How does a binder grip a surface where greasy side chains sit right beside charged ones? On this YpoC family protein from Sporosarcina, helices and a nearby N-terminal tail mix both kinds, so a nanobody has to cover hydrocarbon without stranding polar groups away from water.

Target: MMSFHPSRENLESFQNDWIVLKGKLAIAFSEENQKKSDLMREAIGLYHSFISTFTRDVATSDDEGMDIRPLNAKERLRFIEEKMSGRFAFIQLDALFSEAMKKAASQLARIHR

Starting nanobody: QVQLQESGGGLVQPGGSLRLSCTASESLSYVISRGWYRQISGKERELVARIGPMSSGADYSDSVKGRFTITRDNTKNTVYLQMNSLKRGDTAVYYCNAEVYRRLQIVNIWGQGTQVTVSS

Here is the predicted structure of the unmutated complex.
């Protein structure tokens, strides 16, 4: 069984990547660029990478369990995928990121103190 | 059908270095992670290193942290594992992996594996 300890360095890396990708998305949506959907797919990939880095079941880890998934994330992601060419899907994905990042920061603080 | 091809494995002395490469046969969409796993004889396959789609979130097992570095070159659809200060305990078959998100499911794509042997 693999044991990883998520870190503030990991969180900062994801935060920086999201800042960059969000900027590209904002431009793509404002210009009605056909890359919108490709960038949204990349962003969804980044979201799942972030979730998988910071979500650990107690049974599969030496540490306390950690779960940064936002409320109703599965249903919200389905909406985002179905409507990813629309700006509202981008806004909803940003909300998922924000909620997960708040949870990650809070849970890292709890685990380290 | 996307395939992953590893290269760079081989025989090396303790303290030596190797660089593994993993090239995807085409550009990947919805990438969650690219990474390396290894299977030490008689043990479960274990994660060695993973990296997110934009190079952020590089993550390492405790046993390799500080010695191994994962990087990616998106223009070549390739990820690399630089392995320094190799120890006999690093002897294993190394598999590259891509995690992708498709239709509400996480799908793992695996390479065939490459042997790394650390021996004097």
């Amino acid at each position: 069984m693999m044991s990883f300890h998520p870190s503030r360095e990991n969180l900062e890396s994801f935060q920086n990547d999201w800042i960059v990708l969000k900027g590209k998305l904002a431009i793509a949506f404002s210009e009605e660029n056909q890359k919108k959907s490709d960038l949204m797919r990349e962003a969804i990939g980044l979201y799942h990478s972030f979730i998988s880095t910071f979500t650990r079941d107690v049974a599969t880890s030496d540490d306390e369990g950690m779960d940064i998934r936002p409320l109703n994330a599965k249903e919200r992601l389905r909406f985002i995928e179905e409507k990813m060419s629309g700006r509202f899907a981008f806004i909803q994905l940003d909300a998922l990121f924000s909620e997960a990042m708040k949870k990650a920061a809070s849970q890292l603080a709890r685990i380290h103190r | 059908q996307v395939q992953l091809q590893e290269s760079g494995g081989g025989l090396v002395q303790p303290g030596g270095s190797l660089r593994l490469s993993c090239t995807a046969s085409e550009s990947l969409s919805y990438v969650i992670s690219r990474g390396w796993y290894r299977q030490i004889s008689g043990k479960e396959r274990e994660l060695v290193a993973r990296i997110g789609p934009m190079s952020s979130g590089a993550d390492y097992s405790d046993s390799v942290k500080g010695r191994f570095t994962i990087t990616r070159d998106n223009t070549k659809n390739t990820v690399y594992l630089q392995m320094n200060s190799l120890k006999r305990g690093d002897t294993a078959v190394y598999y590259c992996n891509a995690e992708v998100y498709r239709r509400l499911q996480i799908v793992n794509i695996w390479g065939q594996g490459t042997q790394v042997t650390v021996s004097s």

Every structure and binding effect here is a computational prediction, with nothing measured. Residues are numbered sequentially along each chain, not by an antibody scheme. Each step makes swaps in the nanobody and is compared with the parent, the best design so far. The first parent has no reliable docked position.

Up, down or flat: binding after I32F+S56T+D59N, in CDR1 and CDR2?

Result: Down, in the prediction. Neither design docks convincingly, so contacts cannot explain the loss.

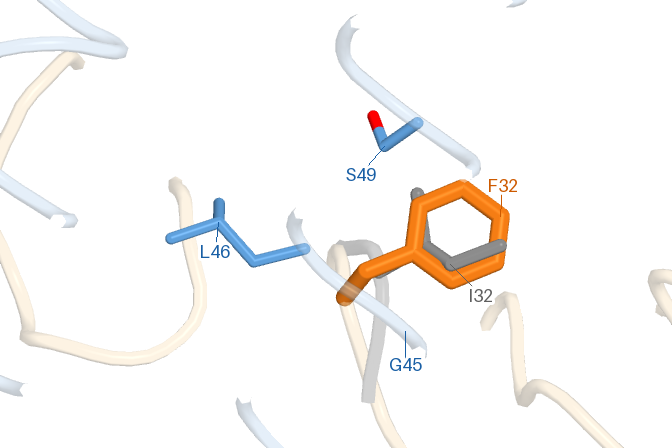
I32F near target Gly45, Leu46 and Ser49, with the old binder laid onto the new pose (old side chain gray, new orange, target blue). These views use one predicted model apiece and draw its polar contacts as dashes; a bond that most other predictions lack is treated as absent in the text.

Does S55P+S56G, in CDR2, bind more or less tightly than the parent?

Result: Less tightly, as modelled. Proline stiffens a backbone and glycine loosens it, but this pairing still yields no dependable pose.

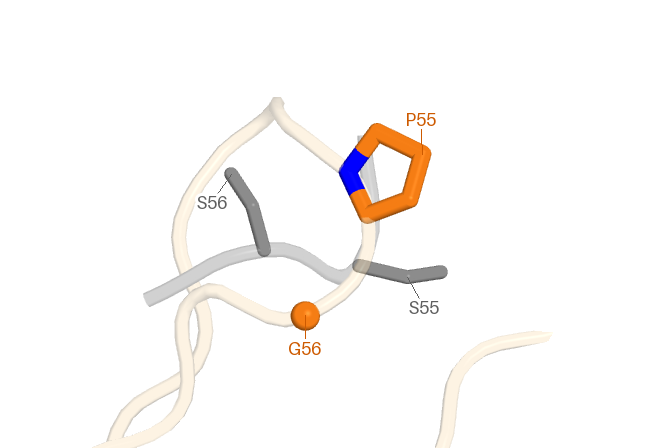
S55P+S56G, with the old binder laid onto the new pose and no target residue close enough to draw.

Could G57I, also in CDR2, boost binding?

Result: Yes, the predicted gain is large, and this becomes the parent. The binder now docks, with Ile57 against target Phe4, Asn10, Ser13 and Phe14. Glycine has no side chain to offer, while isoleucine plausibly supplies the nonpolar surface those aromatic rings need.

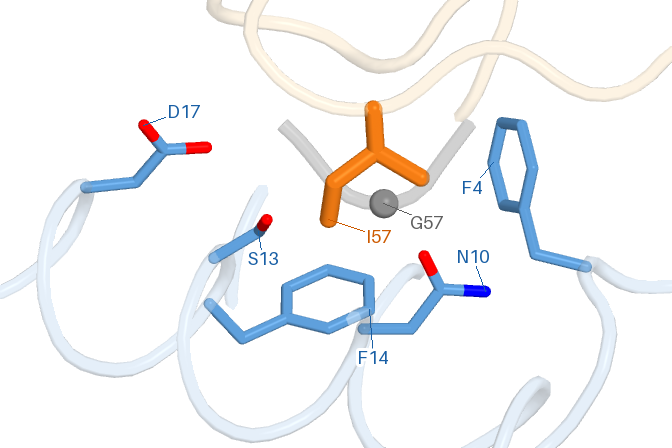
G57I among target Phe4, Asn10, Ser13, Phe14 and Asp17.

True or false: I51F, in CDR2, raises affinity.

Result: False; predicted affinity drops sharply. Ile51 only grazes target Phe4, yet replacing it leaves the docking uncertain. The larger ring may disturb the loop's own packing.

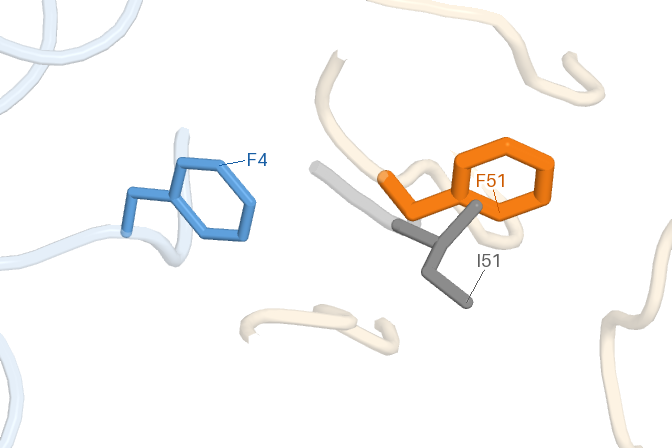
I51F beside target Phe4.

Does S56Y+N97F, spanning CDR2 and CDR3, make a better or worse binder?

Result: Worse, by prediction. Ser56 hydrogen-bonds to target Asp17, whereas Tyr56 merely rests against it, probably a poor trade for a carboxylate. Position 97 makes no consistent contact either way, but could share the blame.

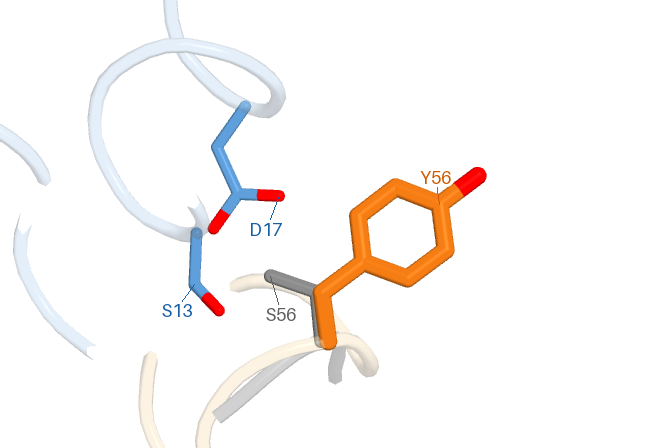
S56Y near target Ser13 and Asp17.

Is G52I+D59R, in CDR2, worth making for tighter binding?

Result: No, it is predicted to bind far worse. In the parent, Gly52 brushes target Phe4, while Asp59 lies against that ring and hydrogen-bonds to the target's His5 backbone. Added bulk or reversed charge could explain why the variant no longer settles into place.

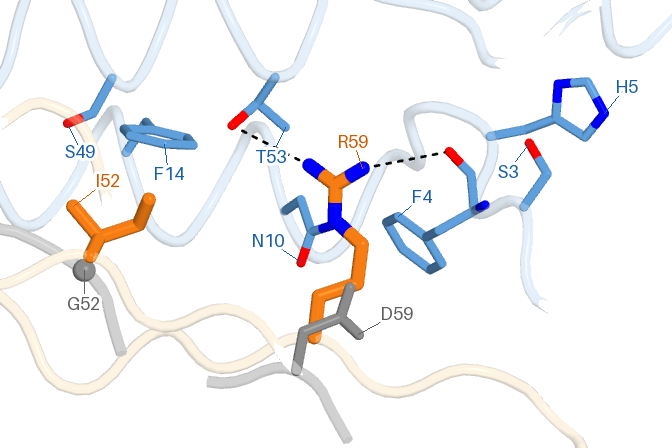
G52I+D59R, with target residues including Ser3, Phe4, His5 and Phe14.

Up, down or flat: binding after S29D, in CDR1?

Result: Down, as computed. Ser29 hardly reaches target Arg41, while Asp29 forms a salt bridge with it. Binder Asp59 also gains target Ser3, but Tyr101 loses target Glu81. The bridge may not repay the cost of stripping water from its charges.

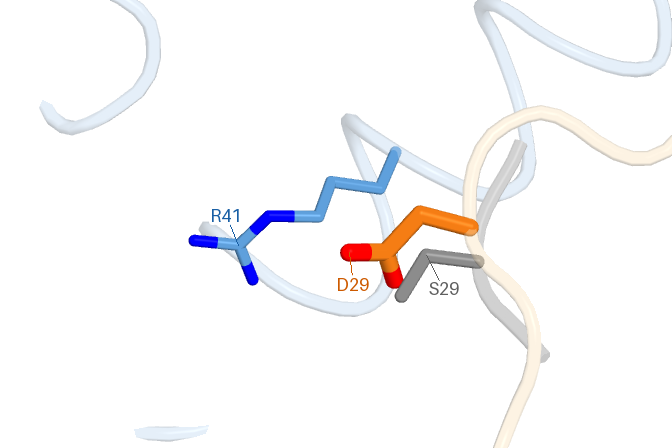
S29D beside target Arg41.

Does M54L, in CDR2, bind more or less tightly?

Result: Much less tightly, in the model. Met54 nestles among target Asp17, Val20, Leu21 and Leu46, and with leucine the pose becomes unreliable. A branched side chain may fit less easily in this parent than flexible methionine.

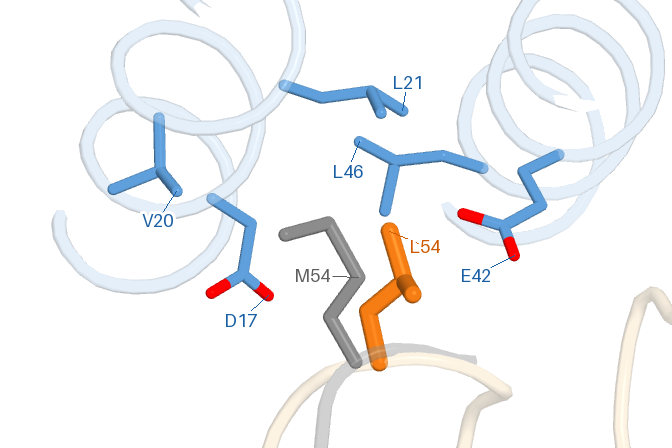
M54L with target Asp17, Val20, Leu21, Glu42 and Leu46.

Could I32V, in CDR1, boost binding?

Result: Yes, predicted binding improves, and the swap is kept. Like isoleucine, Val32 sits against target His48 and Ser49, with a backbone hydrogen bond to Ser49. Binder Tyr101 loses target Glu81. The contacts don't explain the gain, though a smaller side chain may fit more comfortably.

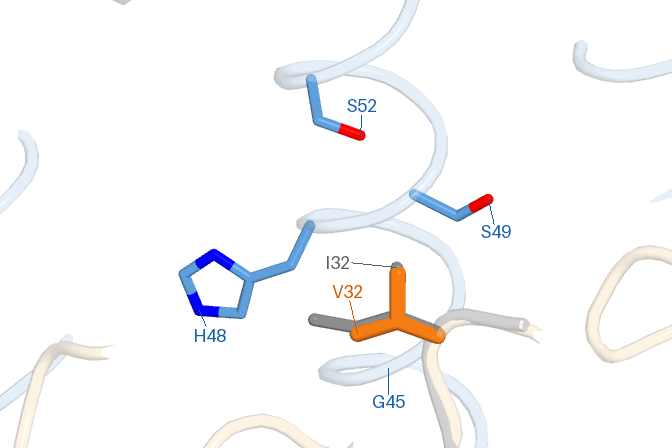
I32V near target Gly45, His48, Ser49 and Ser52.

True or false: V32R+P53Y+Y101D, across all three CDRs, raises affinity.

Result: False; computed affinity falls steeply, and the docking becomes doubtful. In the parent, Val32 meets target His48 and Ser49, Pro53 meets Leu46 and Ser49, and Tyr101 meets Ile44 and His48. Charge or bulk may spoil this packing, but no single swap can be blamed.

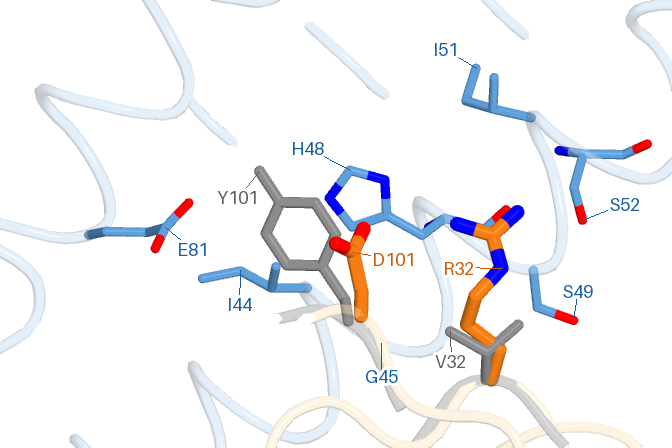
V32R+Y101D, laid onto the earlier design's pose, near target Ile44, His48, Ser49 and Glu81.

Does M54L+A58T+E99R, in CDR2 and CDR3, make a better or worse binder?

Result: Better, as predicted, and all three carry forward. Leu54 keeps target Asp17, Leu21 and Leu46, trading Val20 for Glu42. Position 58 still skims target Phe4. Glu99 lay against target Met1, whereas Arg99 brushes Met2 and Ser3, and binder Leu47 loses Met2. Since M54L hurt on its own, its effect seems to depend on the accompanying swaps or on Val32.

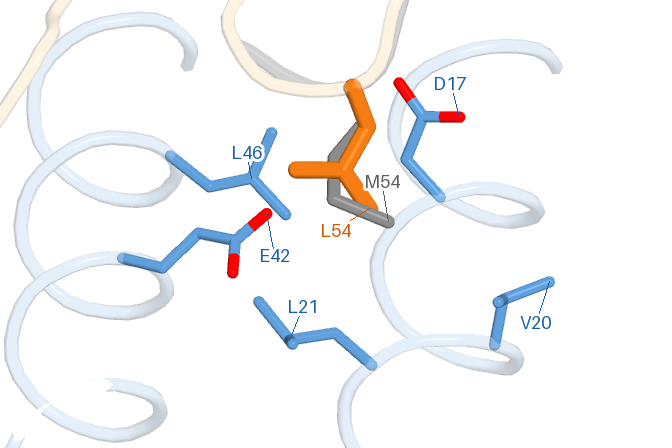
M54L amid target Asp17, Val20, Leu21, Glu42 and Leu46.

Is I57P, in CDR2, worth making for tighter binding?

Result: No, expected binding is far weaker. Pro57 keeps isoleucine's contacts with target Phe4, Ser13 and Phe14 and adds Asn10, so no lost partner explains it. Its ring may strain the loop or fill the space less well.

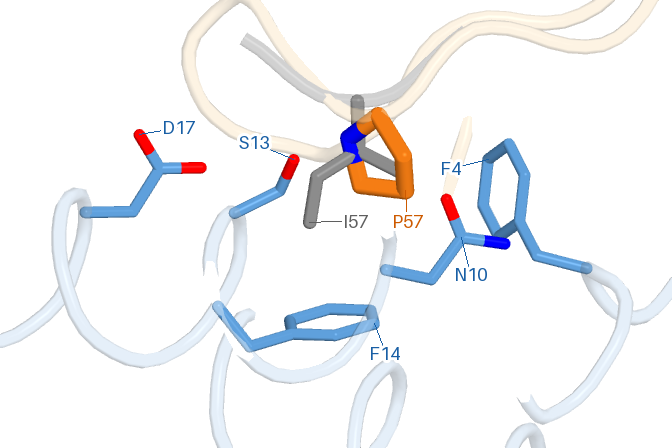
I57P near target Phe4, Asn10, Ser13 and Phe14.

Up, down or flat: binding after V31L+Y101A, in CDR1 and CDR3?

Result: Up, in the prediction, giving a new parent. Position 31 still only grazes target Gly45 and Leu46, and Ala101 keeps tyrosine's contact with target His48. Elsewhere, binder Tyr30 gains target Glu81 and binder Leu104 gains target Leu77. Removing the ring may let neighbors settle closer, though neither swap is tested alone.

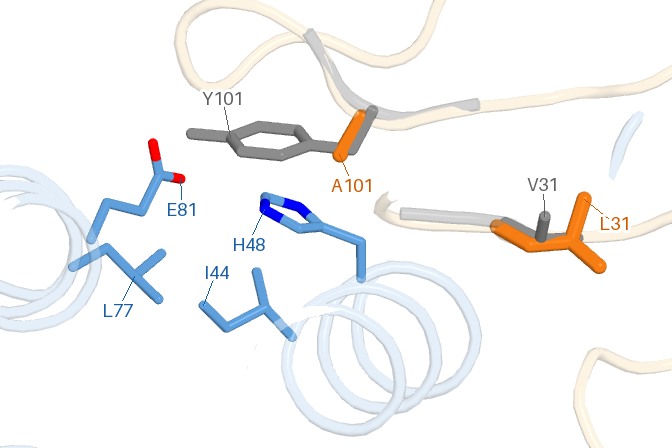
V31L+Y101A, with target Ile44, His48, Leu77 and Glu81.

Does L54A+L104W, in CDR2 and CDR3, bind more or less tightly?

Result: Far less tightly, as modelled. Ala54 keeps target Asp17 but gives up Leu21, Glu42 and Leu46. Trp104 keeps target Lys74 but exchanges Leu77 for Arg78. Both swaps sacrifice leucine-on-leucine packing, a likely cost. Binder Ser33 also loses target Phe4, and binder Arg50 loses its hydrogen bonds to the target's tail.

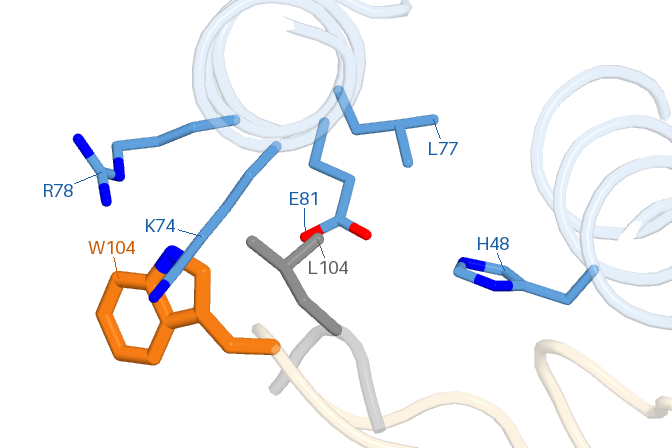
L104W near target Lys74, Leu77, Arg78 and Glu81.

Could I57R, in CDR2, boost binding?

Result: No, predicted binding falls a long way. Arg57 hydrogen-bonds to target Asn10 and still touches Phe14, but abandons Phe4 and Ser13. The tail contacts of binder Ser33 and the hydrogen bonds of Arg50 go too. A charged tip apparently suits this aromatic niche poorly.

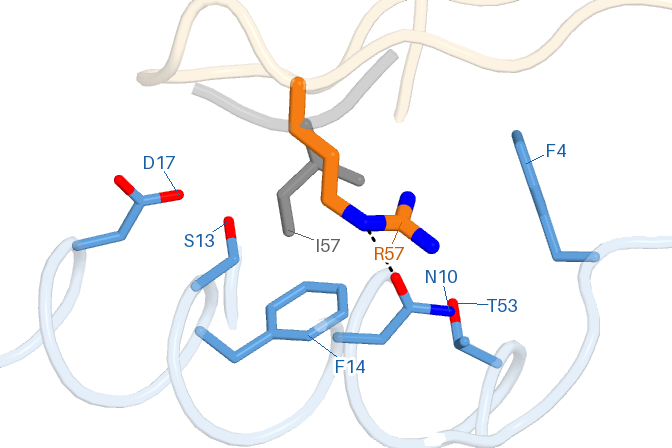
I57R among target Phe4, Asn10, Ser13 and Phe14.

True or false: R50G, in CDR2, raises affinity.

Result: False; predicted affinity stays about level, and the parent stands. Arg50 hydrogen-bonds to the backbone of target Met1 and Ser3 and lies along Met2, Ser3 and Phe4, while Gly50 just brushes Phe4. Bonds to a potentially mobile tail may be worth less than they look.

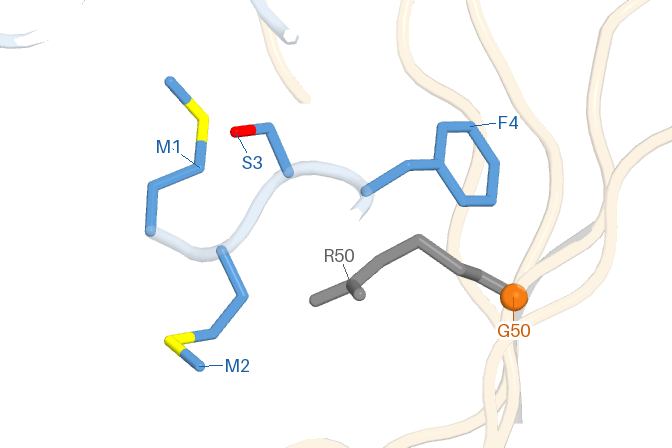
R50G beside target Met1, Met2, Ser3 and Phe4.

Does L31Y+I106L, in CDR1 and CDR3, make a better or worse binder?

Result: Much worse, by prediction, with no trustworthy pose. In the parent, Leu31 lightly touches target Gly45 and Leu46, and Ile106 skims His48 and Ser52. Such faint contacts don't explain the loss; either swap might reshape its loop.

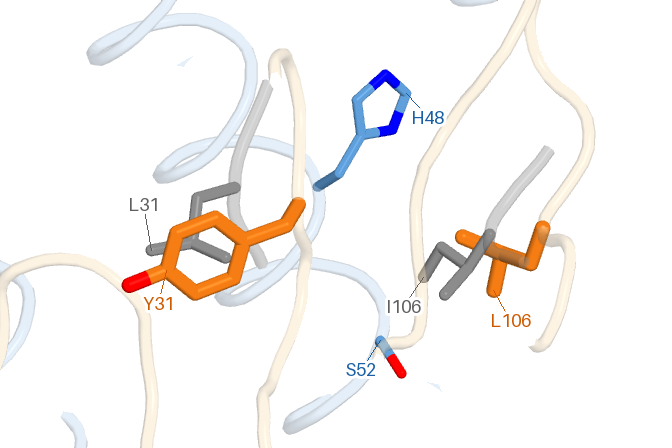
L31Y+I106L, with target His48 and Ser52.

Is L31T, in CDR1, worth making for tighter binding?

Result: No, it is computed to bind far worse. Thr31 grazes target Gly45 and Leu46 just as leucine does, so the contacts give no reason. Valine and leucine both serve here, suggesting that a purely aliphatic side chain supports the loop.

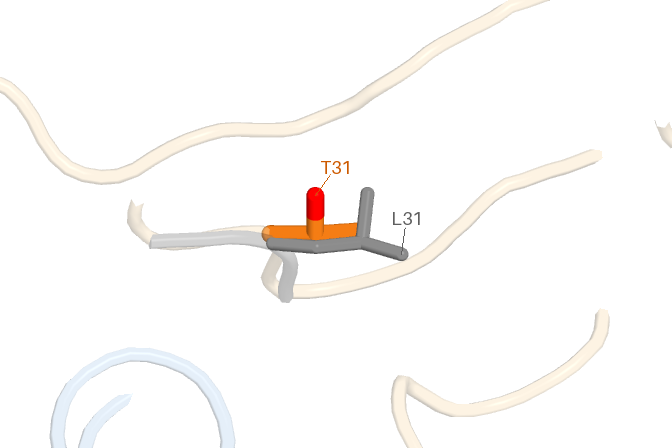
L31T, with no target residue close enough to draw.

Up, down or flat: binding after D59P, in CDR2?

Result: Sharply down, in the model. Pro59 still touches target Phe4, but the pose shifts, perhaps because proline constrains the backbone. Binder Ser55 gains a hydrogen bond to target Asp17, and Leu104 reaches Arg78. Meanwhile binder Tyr30 loses target Glu81, Ser33 loses Phe4, and Arg50 loses its bond to Met1.

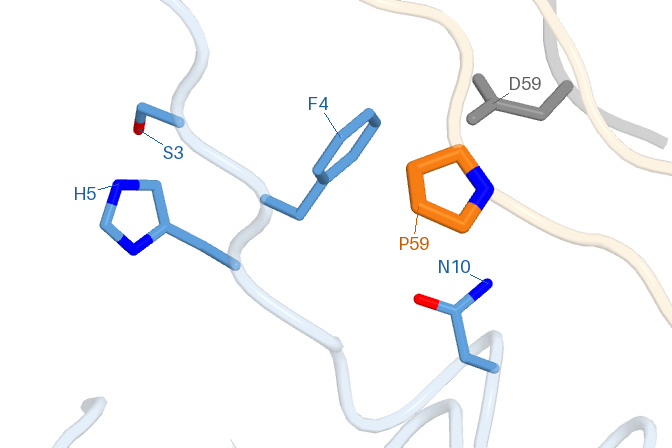
D59P near target Ser3, Phe4, His5 and Asn10.

The best design overall carries V31L+I32V+M54L+G57I+A58T+E99R+Y101A. It has a confidently modelled interface and is predicted to bind far better than the start.

Final nanobody: QVQLQESGGGLVQPGGSLRLSCTASESLSYLVSRGWYRQISGKERELVARIGPLSSITDYSDSVKGRFTITRDNTKNTVYLQMNSLKRGDTAVYYCNARVARRLQIVNIWGQGTQVTVSS

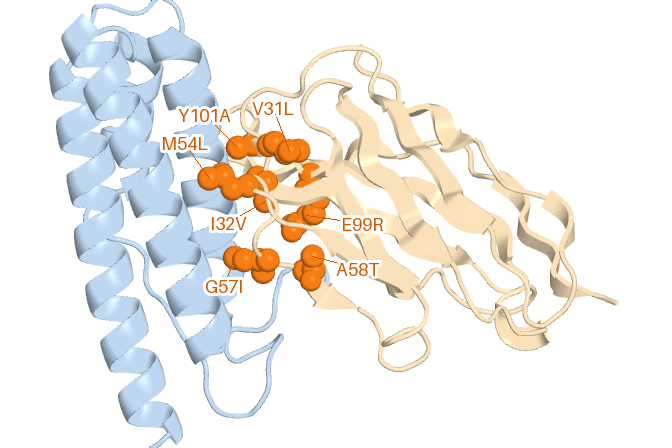
The final complex, with the target pale blue, the binder pale orange and side chains that differ from the start as orange spheres.

So what does this target want? The predictions favor well-fitted nonpolar side chains, above all binder Ile57 against target Phe4 and Phe14, where glycine, proline and arginine fare much worse. Binder Pro53 and Leu54 cover target Leu46, with Leu54 also reaching Leu21, although leucine's merit over methionine depends on context. Compact Val32 and Ala101 suit target His48, Leu104 meets target Lys74 and Leu77, and Tyr30 spreads over target Arg41, Ile44, Glu81 and Met84.

Among polar contacts, the predictions favor keeping Ser56 bonded to target Asp17, and Asp59 beside target Phe4. Binder Arg50 and Arg99 both bond to the tail's backbone in the final design, but Arg50 looks dispensable. They also favor leucine at binder position 31, and avoiding an aromatic ring at 51, proline at 57 or 59, and charges added at 29 or 57, even when these make a new salt bridge or hydrogen bond.